# Tuning a nanobody against a Vibrio transcriptional regulator

The target, a helix-turn-helix transcriptional regulator from Vibrio, possibly a single domain of it: LLFREKLNERKMLSCVVFEKKVYDVVKNDITKKWSLEDVCKLTYTSESTLKRKLKDTGSSLSKIILNVRINHAANLLKKTRLSVEEVSSQSGFSSSSYFCKKFRERYGLSPMQFRRKFTR

The starting nanobody: QVQLQESGGGLVQAGGSLRLSCAASRSLSSISAMNWYRQPPGMQRELVATIWDERYINYADSVKGRFTISRDRARNTVYLQMNSLKPEDTGVYYCNAFLLGSSGGLDLEYWGQGTQVTVSS

The predicted pose of the binder on its target:
Amino acid sequence: LLFREKLNERKMLSCVVFEKKVYDVVKNDITKKWSLEDVCKLTYTSESTLKRKLKDTGSSLSKIILNVRINHAANLLKKTRLSVEEVSSQSGFSSSSYFCKKFRERYGLSPMQFRRKFTR
Amino acid sequence: QVQLQESGGGLVQAGGSLRLSCAASRSLSSISAMNWYRQPPGMQRELVATIWDERYINYADSVKGRFTISRDRARNTVYLQMNSLKPEDTGVYYCNAFLLGSSGGLDLEYWGQGTQVTVSS
């Protein structure tokens, strides 16, 4: 194996592992108003290191927060009978219209269409 | 990894039709969606159409009634039939595969390279 191939594989795996670590941190308190400082504390990194590592996988803290929240909303839609407004609120969104827009952007379905498809 | 390859783009007169195809390098799970996005010149990329299965298809308002998305799981291919094309439909069209993560895991997303569609007036 070429050293470059081995190094690239190891670097990519390290970045994916770090992104997962940040995801898990945010997932522990989904509705919290997360700051870079908060996440840096819990991941034992500097702000510059955090930003660099996330950028290397095409991500950012704000993207991870949104993804955590939208994923949580999808789980609530599948597992509960909460209204779309309640799902939005319990997933950390202050605006139901913004929530529905982002949900549709992610899944290509409205929250109600998603529920209908995945609760059968 | 999944590789997506678009084809079928080109230059067409307003009112004309094109059919885009997107072939996936391998079979995708039943909990996956296939999407078409487009990026008009100088604008942000926007979702055009989504298909999960025959019962769960959605379109952007701007293309409803003119575009039809379909999926052939046996050929690992998604199609976009574009009728009554307008100059506003000009842009780079991207195929996207979206796979739901299991048990709260991360969702996976794959993109094609894009195919140019140009609609002249």

The site is largely helical. The binder's CDR2 loop lies against target Y107, G108, L109, Q113, K117 and F118, while its CDR3 reaches target Y23, R106, Y107 and F118. Numbering runs sequentially along each chain, without an antibody scheme.

All structures and binding verdicts here come from computer predictions, not measurements. Each variant makes replacements in the incumbent, the best binder so far, and is compared with it.

## 1. F98M

Problem: Binder F98, in CDR3, rests against target R106 and Y107. How would binding shift with F98M?

Solution: It would probably strengthen, and F98M enters the incumbent. Methionine keeps the same partners, and the backbone of binder G104 gains a hydrogen bond to target K27. A flexible hydrophobic chain may let the loop settle better than a rigid ring does.

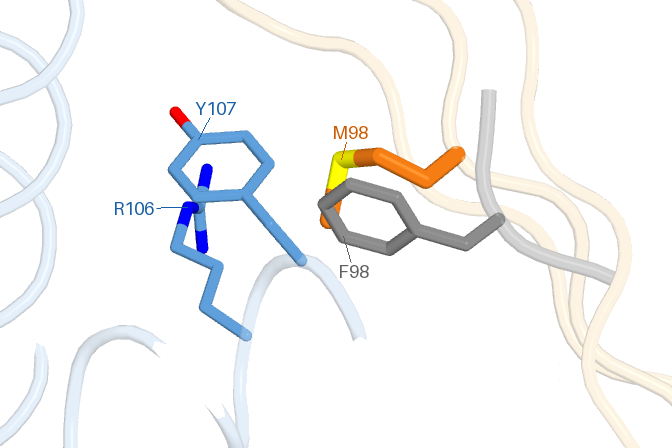
F98M beside target R106 and Y107, with the old side chain gray, the new one orange and target residues blue. The close-ups each come from a single predicted structure, whose polar contacts are dashed; the discussion ignores those that don't recur across predictions.

## 2. M98E/G104W

Problem: Binder M98 lies on target R106 and Y107, and the G104 backbone hydrogen-bonds to target K27. Does M98E/G104W sacrifice binding strength?

Solution: Yes, predicted strength falls sharply, and no reliable pose emerges. Glutamate may be too polar for this spot, or tryptophan too bulky for the loop.

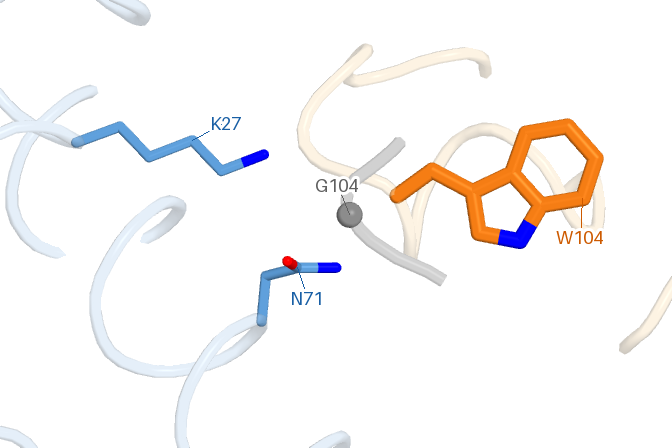
G104W overlaid on the incumbent's pose, near target K27 and N71.

## 3. Y56L

Problem: Binder Y56, in CDR2, covers target L109 and K117 and hydrogen-bonds to the K117 backbone. With Y56L, would the binder hold on more firmly?

Solution: No, far less firmly in the prediction, and its placement becomes uncertain. Leucine's side chain cannot hydrogen-bond, which may matter here.

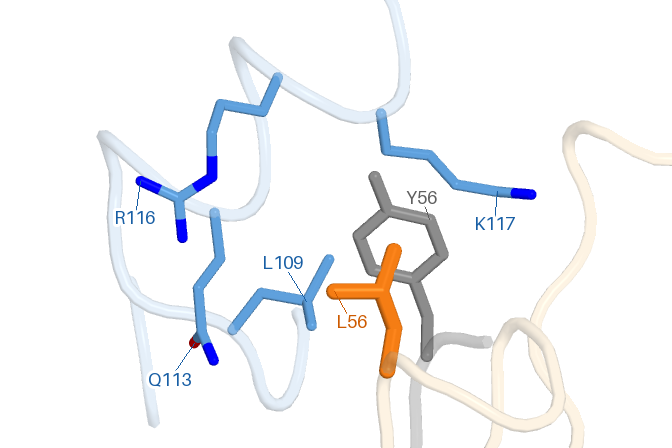
Y56L among target L109, Q113, R116 and K117.

## 4. E109N

Problem: Binder E109, in CDR3, only grazes target R106. Is E109N an improvement or a regression?

Solution: A predicted regression, without a dependable pose. So faint a contact explains little, though the negative charge may attract the arginine from a distance.

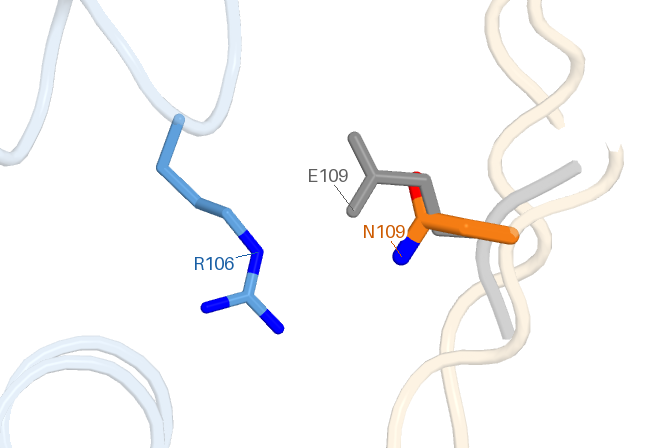
E109N near target R106.

## 5. I31L/Y56N

Problem: Binder I31, in CDR1, leans on target F118, while Y56 meets target L109 and K117. Does I31L/Y56N leave binding intact?

Solution: Yes, predicted binding is essentially untouched, and the incumbent stays. Binder L31 still meets target F118, while N56 keeps only its packing against target K117. In this pairing, neither tyrosine's ring nor its hydrogen bond seems essential.

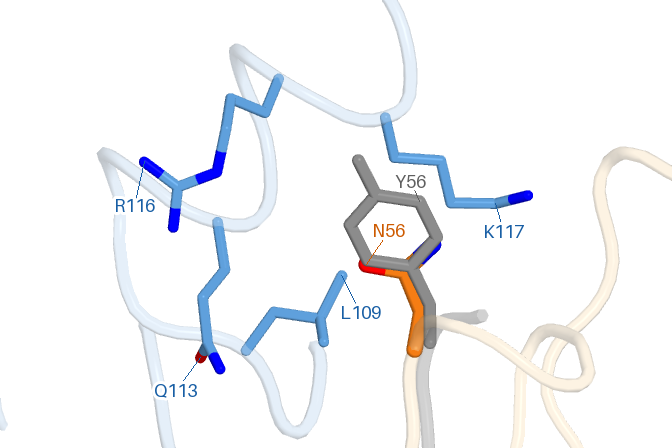
Y56N among target L109, Q113, R116 and K117.

## 6. I31T/L100F

Problem: Binder I31 touches target F118, and L100, in CDR3, nestles against target Y107, F114 and F118. What would I31T/L100F do to binding?

Solution: It would probably strengthen it, and both replacements carry forward. Binder T31 keeps target F118, while F100 retains leucine's partners and adds target A74. Binder W52 now packs against target F114, and binder D107 against target Y107. The ring plausibly fills this aromatic pocket better, though the pair shares the credit.

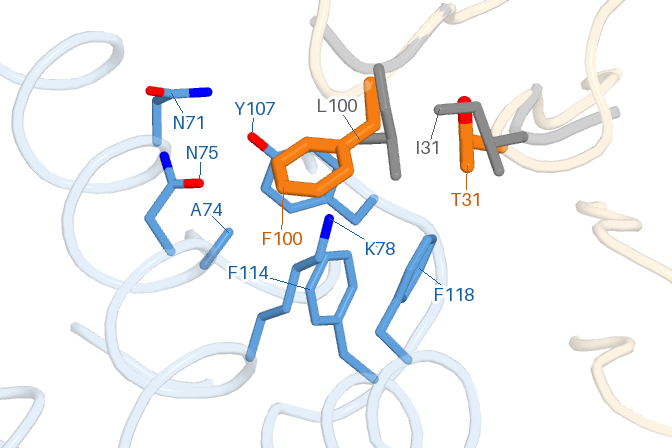
I31T/L100F with target N71, A74, N75, K78, Y107, F114 and F118.

## 7. M98I/D107W

Problem: Binder M98 contacts target R106 and Y107. Binder D107, in CDR3, forms a salt bridge with target R106 and hydrogen bonds with target N71 and Y107. Does M98I/D107W cost binding strength?

Solution: Yes, the predicted cost is large, and the pose is unresolved. Tryptophan cannot reproduce aspartate's polar network, and branched isoleucine may also fit poorly.

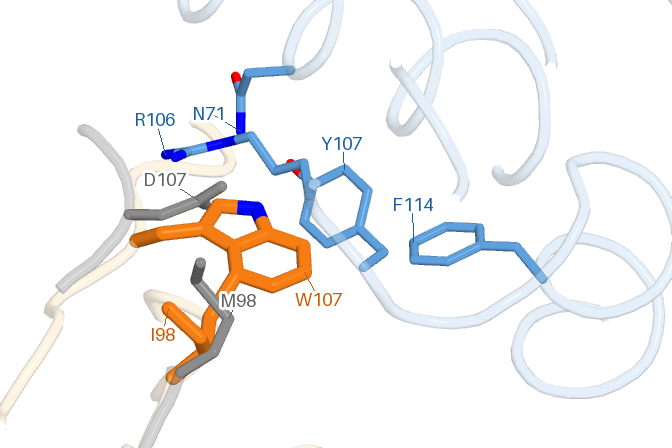
M98I/D107W overlaid on the incumbent's pose, near target N71, R106, Y107 and F114.

## 8. G104P/G105D

Problem: Binder G104 now just brushes target Y23 and K27, and the G105 backbone hydrogen-bonds to target Y23. Would G104P/G105D give a firmer hold?

Solution: No, a much looser one is expected, with no convincing pose. Proline may restrict the shape of CDR3, or aspartate may bring an unwelcome charge.

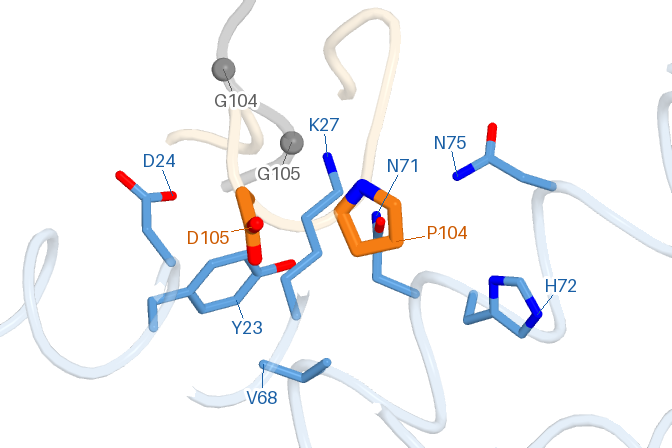
G104P/G105D overlaid on the incumbent's pose, near target Y23, K27, N71 and N75.

## 9. G105I/E109R

Problem: Binder G105 bonds to target Y23 through its backbone, and binder E109 skims target R106. Is G105I/E109R a step forward or back?

Solution: A long step back in predicted binding, leaving the pose in doubt. Isoleucine could crowd the loop, and the new arginine could repel target R106.

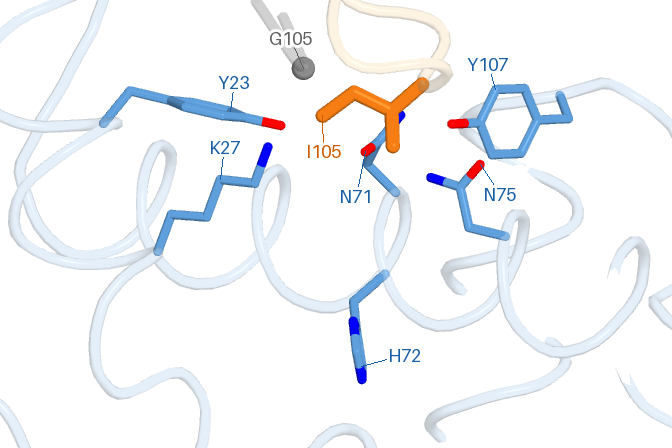
G105I overlaid on the incumbent's pose, near target Y23, K27, N71 and Y107.

## 10. F100I

Problem: Binder F100 sits among target A74, Y107, F114 and F118. Does F100I leave binding intact?

Solution: No, it severely impairs modelled binding. The pose shifts, and isoleucine reaches only target Y107 and F118. Binder W52 loses target F114, and binder N58 loses its hydrogen bonds to target G108 and Q113. The ring apparently anchors more than its own pocket.

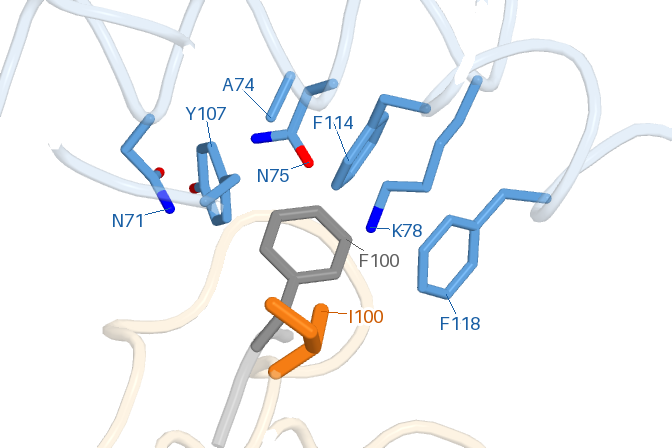
F100I with target A74, Y107, F114 and F118.

## 11. T31I

Problem: Binder T31 rests on target F118. How would binding shift with T31I?

Solution: It would likely weaken greatly, and no trustworthy pose is found. Isoleucine served here alongside binder L100, so its effect seems to depend on context. With both positions touching target F118, the larger F100 may need a smaller neighbor.

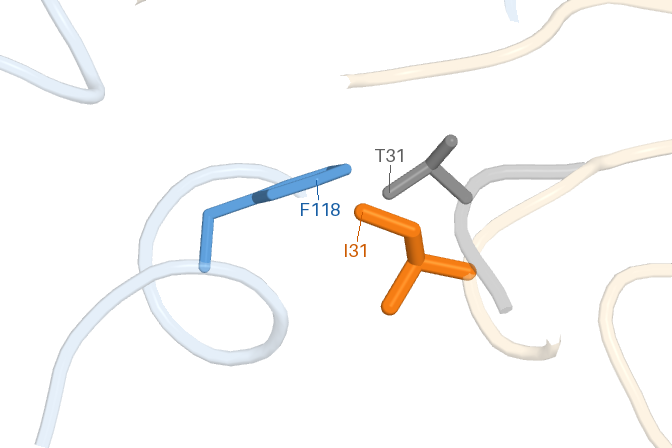
T31I beside target F118.

## 12. W52M/D107L

Problem: Binder W52, in CDR2, spans target Y107, L109, F114, K117 and F118 and hydrogen-bonds to the Y107 backbone. Binder D107 links target N71, R106 and Y107. Does W52M/D107L sacrifice strength?

Solution: Yes, much predicted strength is lost, along with any clear pose. A broad ring and a salt bridge disappear together, and either loss could be responsible.

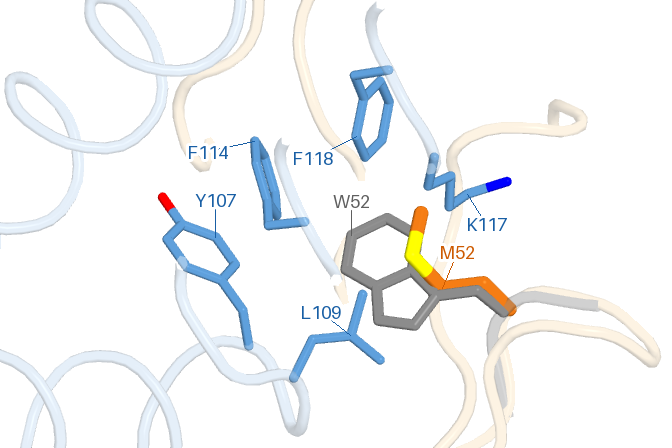
W52M overlaid on the incumbent's pose, near target Y107, L109, F114, K117 and F118.

## 13. T50L

Problem: Binder T50, in CDR2, sits against target G108. Would T50L tighten the grip?

Solution: No, the computed grip is far weaker and the placement unreliable. Glycine lets the binder approach the target backbone closely, probably leaving little room for leucine.

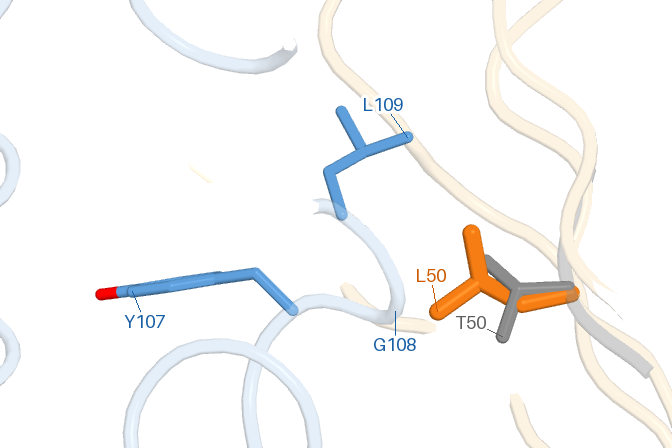
T50L overlaid on the incumbent's pose, near target Y107, G108 and L109.

## 14. M98Q

Problem: Binder M98 presses on target R106 and Y107. Is M98Q an improvement or a regression?

Solution: A large predicted regression, with no settled pose. Glutamine is about methionine's size but polar. Since phenylalanine also packed here, hydrophobic character seems important.

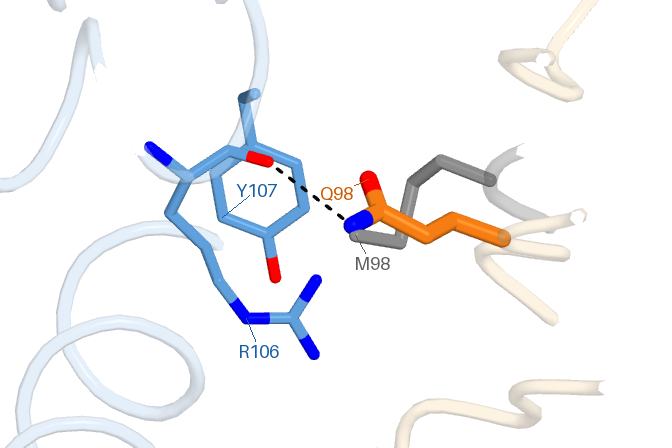
M98Q beside target R106 and Y107.

## 15. Y59S/D107S

Problem: Binder Y59, in CDR2, hardly reaches target R104, while binder D107 engages target N71, R106 and Y107. Does binding survive Y59S/D107S intact?

Solution: No, predicted binding suffers badly, and the pose is uncertain. Serine cannot form the salt bridge, a likely cause, although binder D107 is never replaced alone.

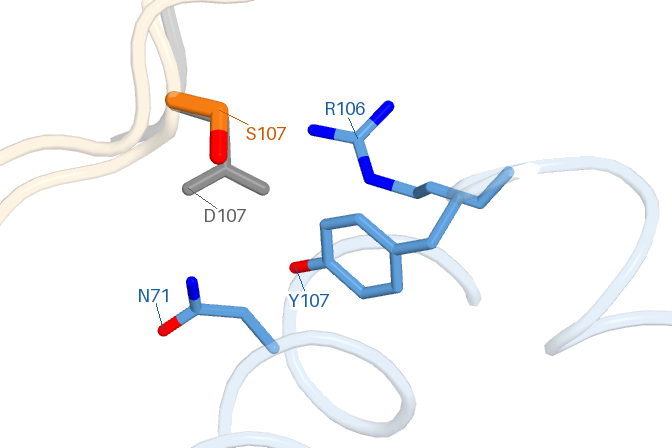
D107S overlaid on the incumbent's pose, near target N71, R106 and Y107.

## 16. Y56T/G105S

Problem: Binder Y56 lies across target L109, R116 and K117, hydrogen-bonding to the K117 backbone. The binder's G105 backbone bonds to target Y23. How would binding respond to Y56T/G105S?

Solution: It would probably strengthen, and both replacements join the incumbent. Binder T56 keeps its packing on target L109 and K117 and hydrogen-bonds to target R120. That arginine also gains a salt bridge with binder D53 and packs against binder R55, despite their like charges. Binder S105 only brushes target Y23 and N71, and binder L106 loses target K20. A small polar residue at 56 may make room for R120, though its contribution is not isolated.

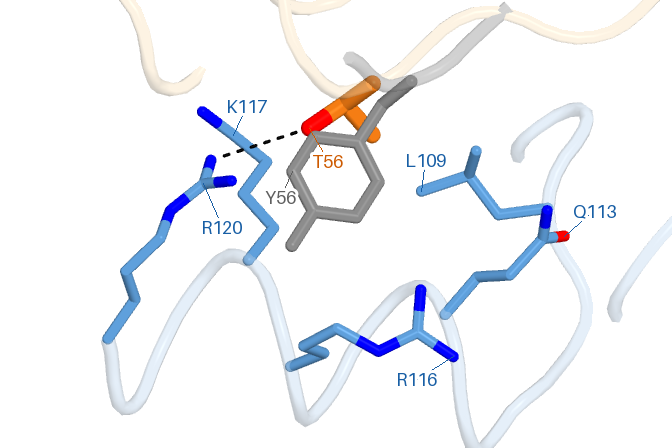
Y56T among target L109, Q113, R116, K117 and R120.

## 17. S30D/M98S

Problem: The backbone of binder S30, in CDR1, hydrogen-bonds to target K117, and binder M98 lies on target R106 and Y107. Does S30D/M98S sacrifice strength?

Solution: Yes, predicted strength drops steeply, and no credible pose remains. Serine probably leaves methionine's hydrophobic spot unfilled, though aspartate may contribute too.

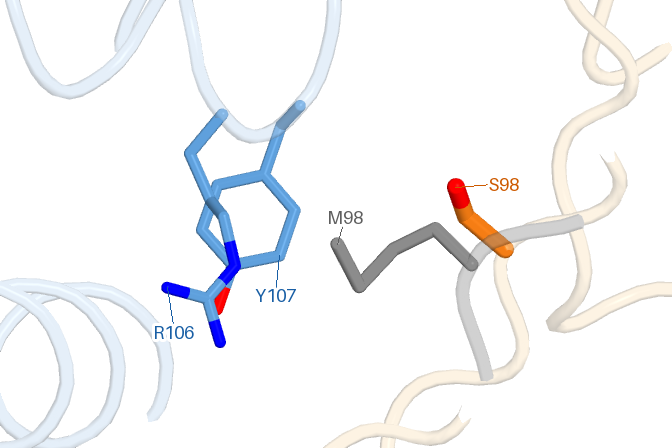
M98S beside target R106 and Y107.

## What this target wants

The best design is variant 16, carrying I31T/Y56T/F98M/L100F/G105S. It is predicted to bind far better than the start, with a confidently modelled interface.

Its sequence: QVQLQESGGGLVQAGGSLRLSCAASRSLSSTSAMNWYRQPPGMQRELVATIWDERTINYADSVKGRFTISRDRARNTVYLQMNSLKPEDTGVYYCNAMLFGSSGSLDLEYWGQGTQVTVSS

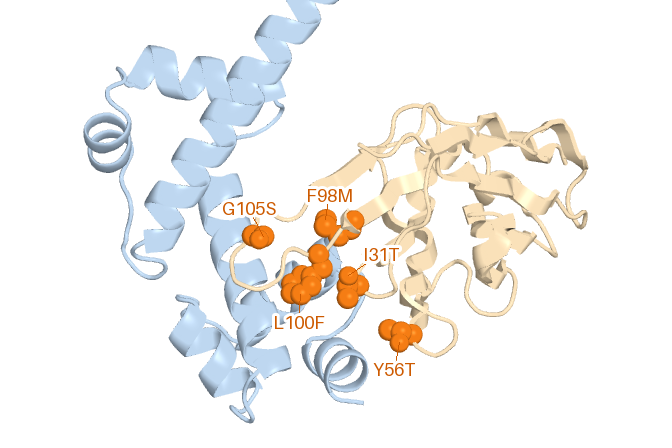
The final complex, with the target pale blue, the binder pale orange and side chains that differ from the start as orange spheres.

The predictions favor an aromatic core, with binder W52 and F100 against target Y107, F114 and F118, and a small threonine at binder position 31 alongside. They favor flexible, hydrophobic methionine at binder position 98, over target R106 and Y107, and a compact residue at 50, facing target G108.

Around that core, they favor polar partners: binder D107 for target N71, R106 and Y107, D53 for target K117 and R120, N58 for target G108 and Q113, and T56 for target R120. Binder E109 also appears worth keeping.

They disfavor glutamine at binder position 98, leucine at 50 or 56, isoleucine at 100, and isoleucine at 31 when F100 is present. On the weaker evidence of paired replacements, also avoid losing binder W52 or D107, or putting bulky, rigid or charged residues at binder positions 104 and 105.